Reshaping a nanobody against V/A-type ATPase subunit F

The target is V/A-type H+/Na+-transporting ATPase subunit F from Bacillota: MAHKIGVIGDKYSVMPFKLFGFDVRYGMSARQIRDSIEQMADNDYGVIFITEQASEQVTETIDRYKSKMKPAIILIPSHDGTKGIGKKAVQENVEKAIGQNIL

The starting nanobody, numbered sequentially rather than by an antibody scheme, is: DVQLVESGGGLVQAGGSLRLSCAASGFTFRDSSTYWGRQAPGKGREWVSDISPRRGTTYYASSVKGRFTISRDNAKNTLYLQMNNLKPEDTALYYCVKDFLYDGEWEPDVWGQGTQVTVSS

Predicted starting complex, target first:
């Protein structure tokens, strides 16, 4: 059974994922982003994509899930570029996640 | 109708304690993120504390950590804030807040009217 996939970030960066049927959340405050991650974790999401800009507001929350099997939290670039967080790793993870032949 | 009604405020001397309550109705409280904020006279709104609805993980602003304790009672649809060792800087209108998610967007918060806390020196 396929696991649910979430996408968190600003509307402009993550709206394309919604058009392909992903479950997106447009969270701008640290509290909204944290709540989205925790709600998805509580609802058995396998993967959460989060924009680099959003992730910088919730590093403690993201660190908490690094030792857990799910959800896997994967950073993606925001529409305004990358802020120095592992660009190669982000690109590889996006390519793996989009392997559903959506593009 | 979503409603949030705060109570428990009042006048207290520095070093004292108060317990605030927020009675919630019109939504599924146990599945919702509801949090405490405050607004001091002439200042902007400040987030104070929240608690995750299912895991019970608590979060605090640095200015209140170690002095305030948030809790929730899902059977009573009530959010609590125990405030200890109160300082004059804690003087504010305290309100509880609920965000809601609509079509992938967090929509405007539903706010209670607030309960006034005044801490005299």
């Amino acid at each position: 059974m396929a696991h649910k996939i979430g996408v968190i970030g600003d509307k402009y960066s993550v709206m394309p994922f919604k058009l392909f049927g992903f479950d997106v959340r447009y969270g701008m405050s640290a509290r909204q982003i944290r709540d989205s991650i925790e709600q998805m974790a509580d609802n058995d999401y396998g993967v959460i994509f989060i924009t680099e800009q959003a992730s910088e507001q919730v590093t403690e929350t993201i660190d908490r899930y690094k030792s857990k099997m799910k959800p896997a939290i994967i950073l993606i670039p925001s529409h305004d570029g990358t802020k120095g967080i592992g660009k190669k790793a982000v690109q590889e993870n996006v390519e793996k996640a989009i392997g559903q032949n959506i593009l | 109708d979503v409603q949030l009604v705060e109570s428990g405020g009042g006048l207290v001397q520095a070093g004292g304690s108060l317990r605030l309550s927020c009675a919630a109705s019109g939504f599924t409280f146990r599945d919702s993120s509801t949090y405490w904020g405050r607004q001091a006279p002439g200042k902007g709104r400040e987030w104070v504390s929240d608690i995750s609805p299912r895991r019970g993980t608590t979060y605090y602003a640095s200015s209140v950590k170690g002095r305030f304790t948030i809790s929730r009672d899902n059977a009573k649809n009530t959010l609590y804030l125990q405030m200890n060792n109160l300082k004059p800087e804690d003087t504010a209108l305290y309100y509880c807040v609920k965000d809601f998610l609509y079509d992938g967007e967090w929509e405007p918060d539903v706010w209670g009217q607030g309960t006034q806390v005044t801490v005299s020196s």

Every structure and outcome described here is a computational prediction, not a measurement.

Round one changes D to N at position 50 and S to I at position 52, both in the binder's CDR2. The predicted effect is negative. The pair removes a charge and trades a small hydroxyl for a branched hydrocarbon, but neither version has a reliable placement on the target, so contacts cannot explain the result. The starting design stays.

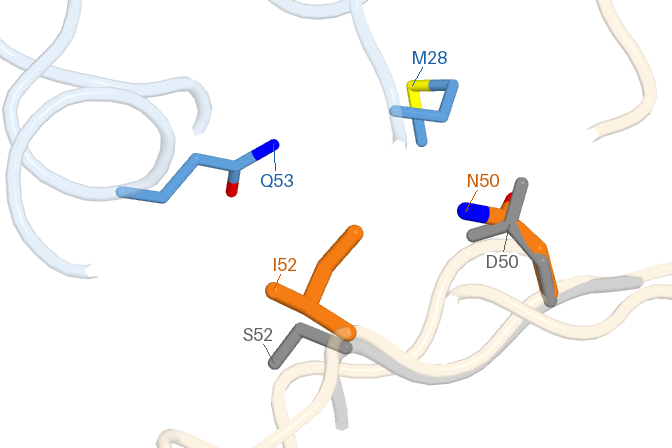
D50N and S52I near target M28 and Q53, with the old binder laid onto the new pose, old side chains in gray, new ones in orange and target residues in blue. Each close-up shows one of several predicted models, with close polar atoms joined by dashes; the discussion ignores those that don't recur across predictions.

In round two, Y to R at position 59 in CDR2 and D to S at position 103 in CDR3 come out behind in the prediction. Both make the binder more positive, yet it still finds no settled position, and there are no dependable contacts to compare.

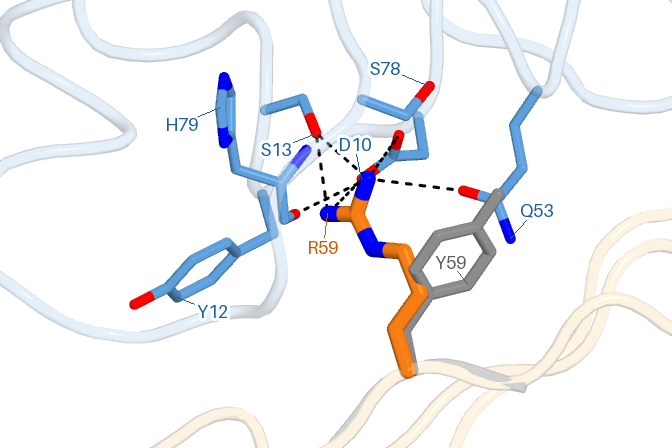
Y59R near target D10, Y12 and H79, with the old binder laid onto the new pose.

Round three makes two CDR3 substitutions, D to W at position 99 and L to Y at position 101. The variant is inferior by the score. Large aromatic rings often anchor interfaces, but these leave the docking as uncertain as before, and both are dropped.

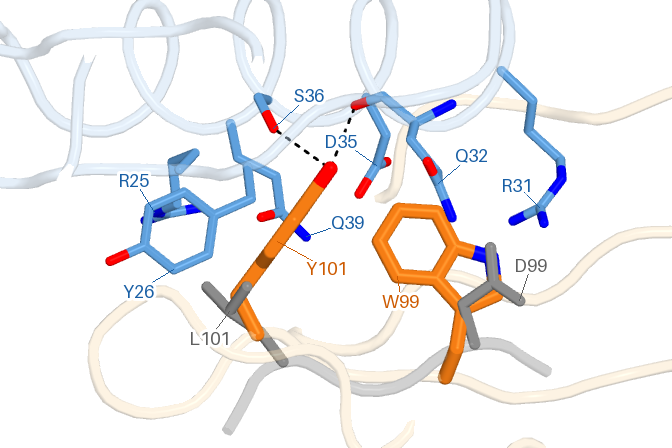
D99W and L101Y with target R25, Y26, R31 and Q32.

Round four changes D to S at position 99 alone, and the modelled interface improves. The binder now takes up a well-defined position, with S99 hydrogen bonding to target R31. Since neither aspartate nor tryptophan (tried with another substitution) achieved this, a small, neutral polar group may fit best here. S99 is carried forward.

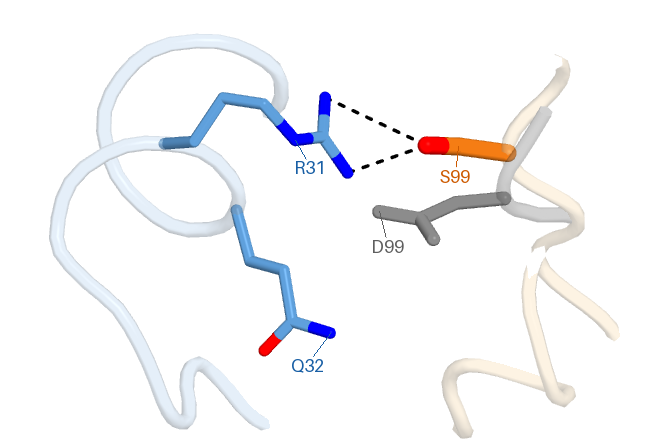
D99S beside target R31 and Q32.

Round five changes D to G at position 103 and W to Y at position 106 in CDR3. This variant is predicted to bind far more weakly than the best design so far. Binder D103 had a salt bridge and a backbone hydrogen bond to target K18, while W106 rested on target Q32 and D35 and hydrogen bonded to the backbone of Y26. The placement becomes uncertain again, perhaps because of the lost charge, the smaller ring or both.

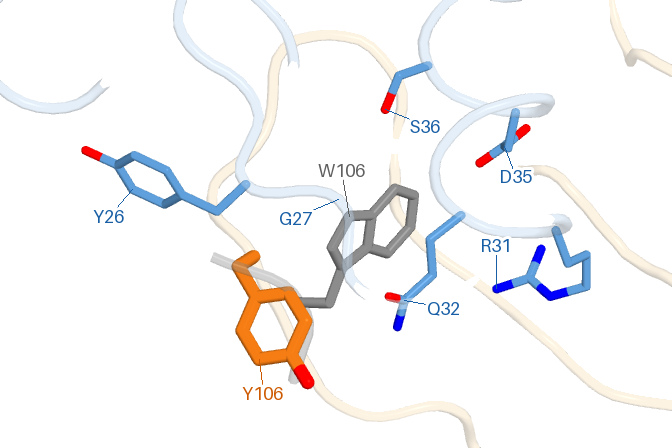
W106Y near target Y26, Q32 and D35, with the variant laid onto the earlier design's pose.

With T to I at position 58 in CDR2 and G to M at position 104 in CDR3, round six comes out behind in the prediction. Binder T58 only grazed target R64, whereas G104 made a backbone-to-backbone hydrogen bond with target Y26. The variant has no reliable placement. Methionine may disturb that backbone pairing, though its effect cannot be separated from the isoleucine's.

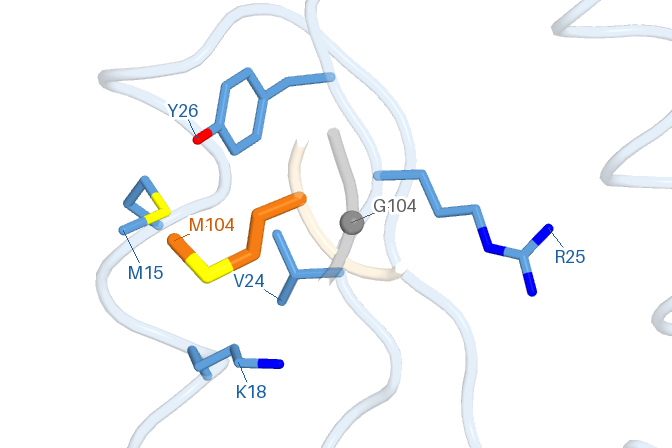
G104M with target K18, V24, R25 and Y26.

Round seven tries D to W at position 50 and T to Y at position 57 in CDR2, and the modelled interface deteriorates sharply. Binder D50 had formed a salt bridge with target R34, and T57 lay against target E38. Two bulky rings may be more than this helical surface can accommodate, and the binder no longer docks convincingly.

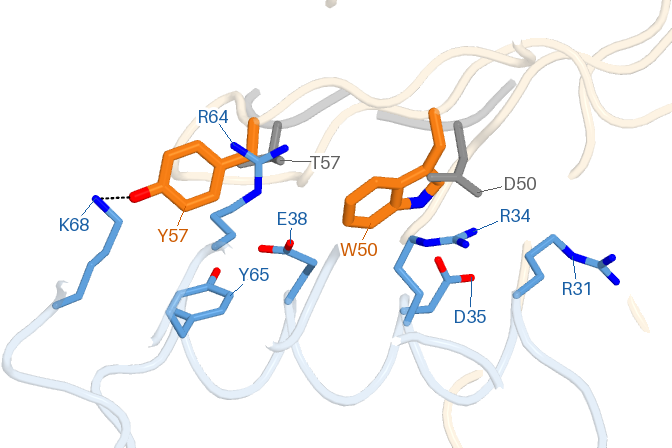
D50W and T57Y with target R31, R34, E38 and R64.

Round eight changes D to Q at position 50 and T to I at position 57. The result is superior by the score. Binder Q50 replaces the salt bridge to target R34 with a hydrogen bond and packing, while I57 keeps the contact with target E38 and also reaches R64.

Elsewhere, binder S33 gains a hydrogen bond to target Q39, binder S52 settles against target E38, and binder R55 leaves target A41 for a salt bridge with E38. A charge at position 50 appears dispensable, and modest growth may suit these sites better than rings do. Both substitutions are kept.

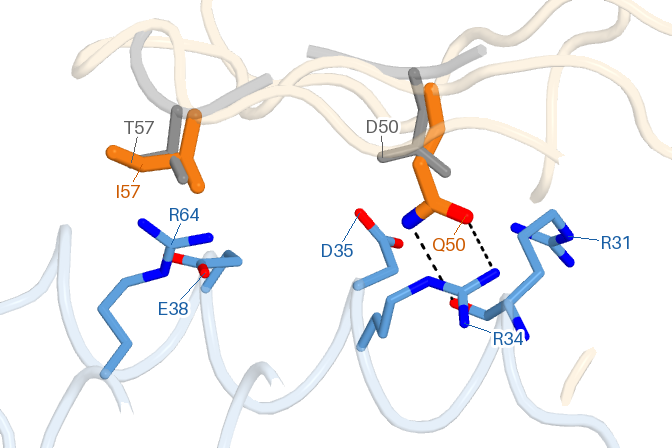
D50Q and T57I with target R34, E38 and R64.

In round nine, Y to W at position 35 in CDR1 accompanies W to V at position 106 in CDR3. The predicted effect is strongly negative. Binder Y35 had leaned on target R31, and W106 on target Q32 and D35, but the variant has no clear docking position. Valine probably covers too little of the helix, although crowding at position 35 could also contribute.

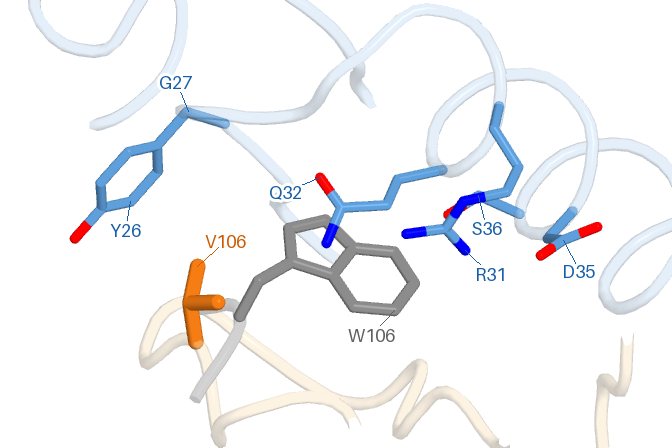
W106V with target Q32, D35 and S36.

Round ten changes F to V at position 100 and G to D at position 104 in CDR3, and the design is predicted to bind more tightly. Position 100 makes no consistent target contact in either form. Binder D104 preserves the backbone pairing with target Y26, packs against V24 and Y26, and forms a salt bridge with K18, which binder D103 gives up.

Binder E105 and W106 also gain hydrogen bonds to target Q32, and W106 reaches target S36, while binder S33 and Y59 lose their bonds to target Q39 and T61. The contacts suggest that an acid at 104 suits the neighboring lysine, but valine could matter through loop shape. Both join the best design so far.

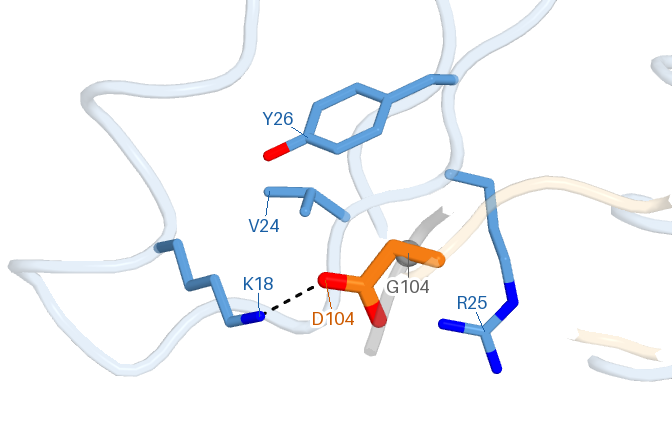
G104D with target K18, V24, R25 and Y26.

Round eleven, L to D at position 101 with W to K at position 106, comes out far behind in the prediction. Binder L101 had rested on target R25, and W106 spread over target Q32, D35, S36 and Q39. Each new charge might seem to complement a target neighbor, yet the placement becomes unreliable. Nonpolar packing may be worth more here than possible salt bridges.

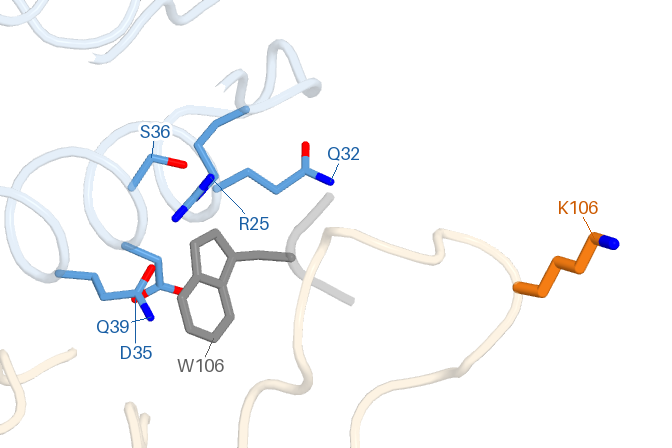
W106K near target Q32, D35, S36 and Q39, with the variant laid onto the earlier design's pose.

For round twelve, the substitutions are R to F at position 55 in CDR2 and D to F at position 104 in CDR3. The variant is markedly inferior by the score. Binder R55 had paired with target D42, and binder D104 with target K18. Phenylalanine can form neither salt bridge, which plausibly explains why the binder loses its defined position.

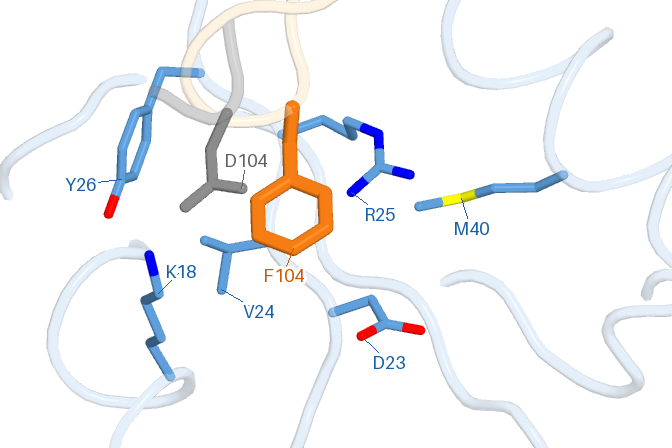
D104F near target K18, V24 and Y26, with the variant laid onto the earlier design's pose.

Round thirteen changes Y to W at position 59 in CDR2 and Y to R at position 102 in CDR3, and comes out ahead in the prediction. Binder Y59 had touched target R34, E38, T61 and R64, hydrogen bonding to E38 and R64. W59 lies against R34 and E38 and hydrogen bonds to T61. Neither residue at 102 holds a lasting target contact.

Binder E105 shifts from target Y26 to G27, binder I57 leaves target E38, and binder K65 loses a salt bridge to target E60. These contacts do not readily explain the gain. Both substitutions are carried forward.

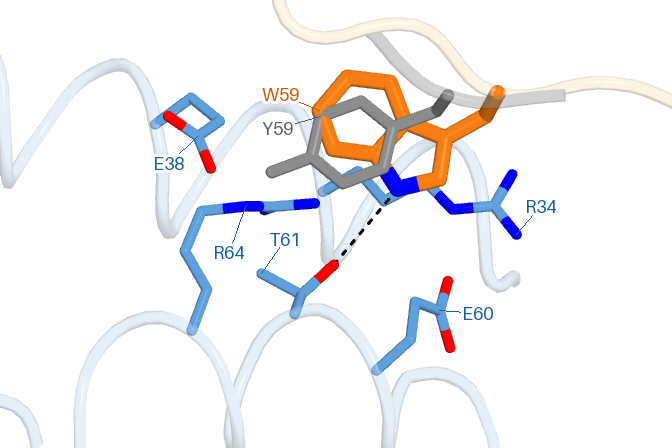
Y59W with target R34, E38, T61 and R64.

Round fourteen changes only W to K at position 59, and the modelled interface deteriorates greatly. The lysine forms a salt bridge with target E38 but sits close to the like-charged R64, and it gives up the ring's contacts with R34 and T61. Binder S52 and R54 gain bonds to target D42, while binder Q50 loses its packing and S33 its bond to target D35. A neutral aromatic seems better suited to this patch of mixed charges, and W59 stays.

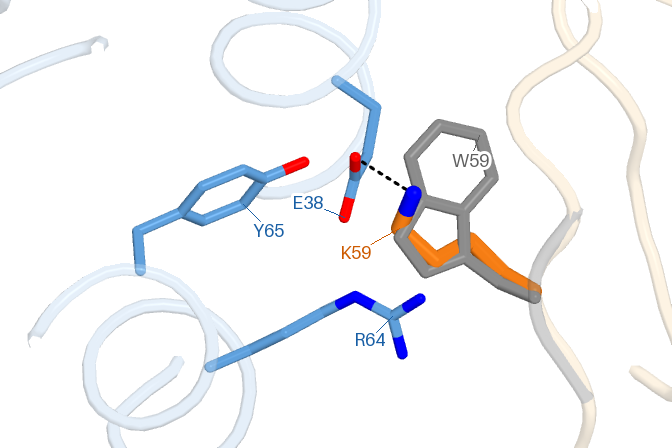
W59K near target E38, R64 and Y65, with the old binder laid onto the new pose.

In round fifteen, E to T at position 105 and P to W at position 108, both in CDR3, have a large negative predicted effect. Binder E105 had contacted target G27 and hydrogen bonded to Q32, which T105 merely brushes. W108 presses on target R31, which proline hardly reached, and binder S99 and Q50 lose their contacts with that arginine. The ring may displace useful partners, and new links from binder Y35 to target D35 and binder R55 to target E38 apparently do not compensate.

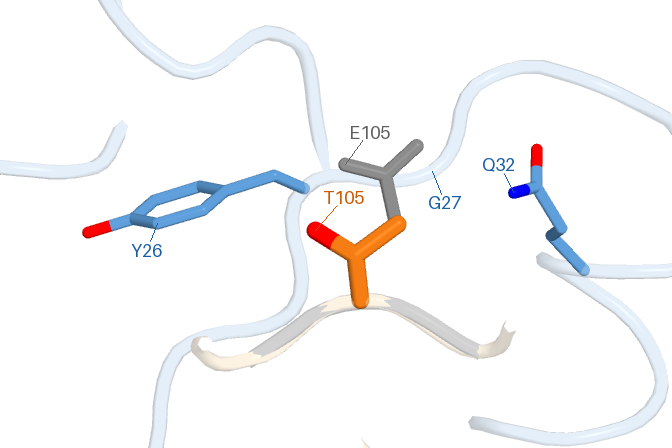
E105T with target Y26, G27 and Q32.

Round sixteen changes D to Y at position 103 and W to Q at position 106. The variant is predicted to bind much more weakly. Binder D103 had only a glancing contact with target Y26, so the loss of a settled placement more likely reflects position 106. Glutamine can hydrogen bond, but it lacks the broad face that tryptophan laid across the target helix.

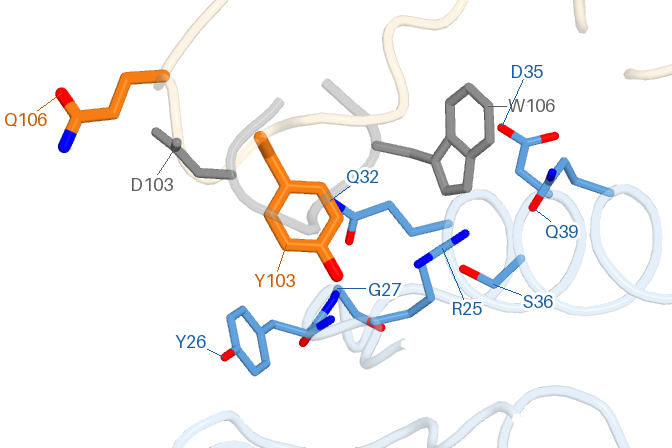
D103Y and W106Q near target Y26, Q32, D35 and S36, with the variant laid onto the earlier design's pose.

The best design overall comes from round thirteen and carries D50Q, T57I, Y59W, D99S, F100V, Y102R and G104D. It is far superior to the start by the score and has a confidently predicted interface. Its sequence is: DVQLVESGGGLVQAGGSLRLSCAASGFTFRDSSTYWGRQAPGKGREWVSQISPRRGITWYASSVKGRFTISRDNAKNTLYLQMNNLKPEDTALYYCVKSVLRDDEWEPDVWGQGTQVTVSS

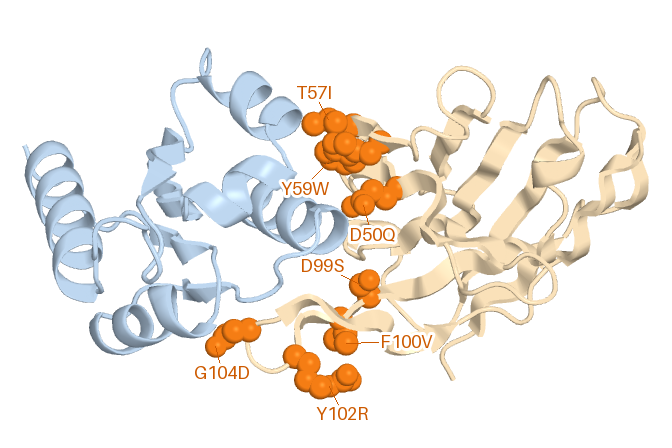
The whole final complex, with the target in pale blue, the binder in pale orange and side chains that differ from the start as orange spheres.

In CDR3, the predictions favor a small polar serine at 99 to meet target R31, leucine at 101 against target R25, and aspartate at 104 to pair with target K18 while its backbone bonds to Y26. They also favor glutamate at 105, reaching target Q32, and tryptophan at 106, covering target Q32, D35, S36 and Q39. Every variant lacking that tryptophan falls far behind, though each carries a second substitution.

In CDR2, they favor glutamine at 50, which in the final model packs against target R31 and R34 and hydrogen bonds to D35, along with arginine at 55 for target D42, isoleucine at 57 against target R64, and tryptophan at 59 across target R34 and E38. Binder Y35 and framework W47 add packing around target R31.

The predictions argue against lysine at 59, paired bulky rings at 50 and 57, and trading the salt bridges at 55 and 104 for phenylalanines. Overall, they favor keeping charges where they already have a clear partner, and neutral packing surfaces where the target's positive and negative side chains lie close together.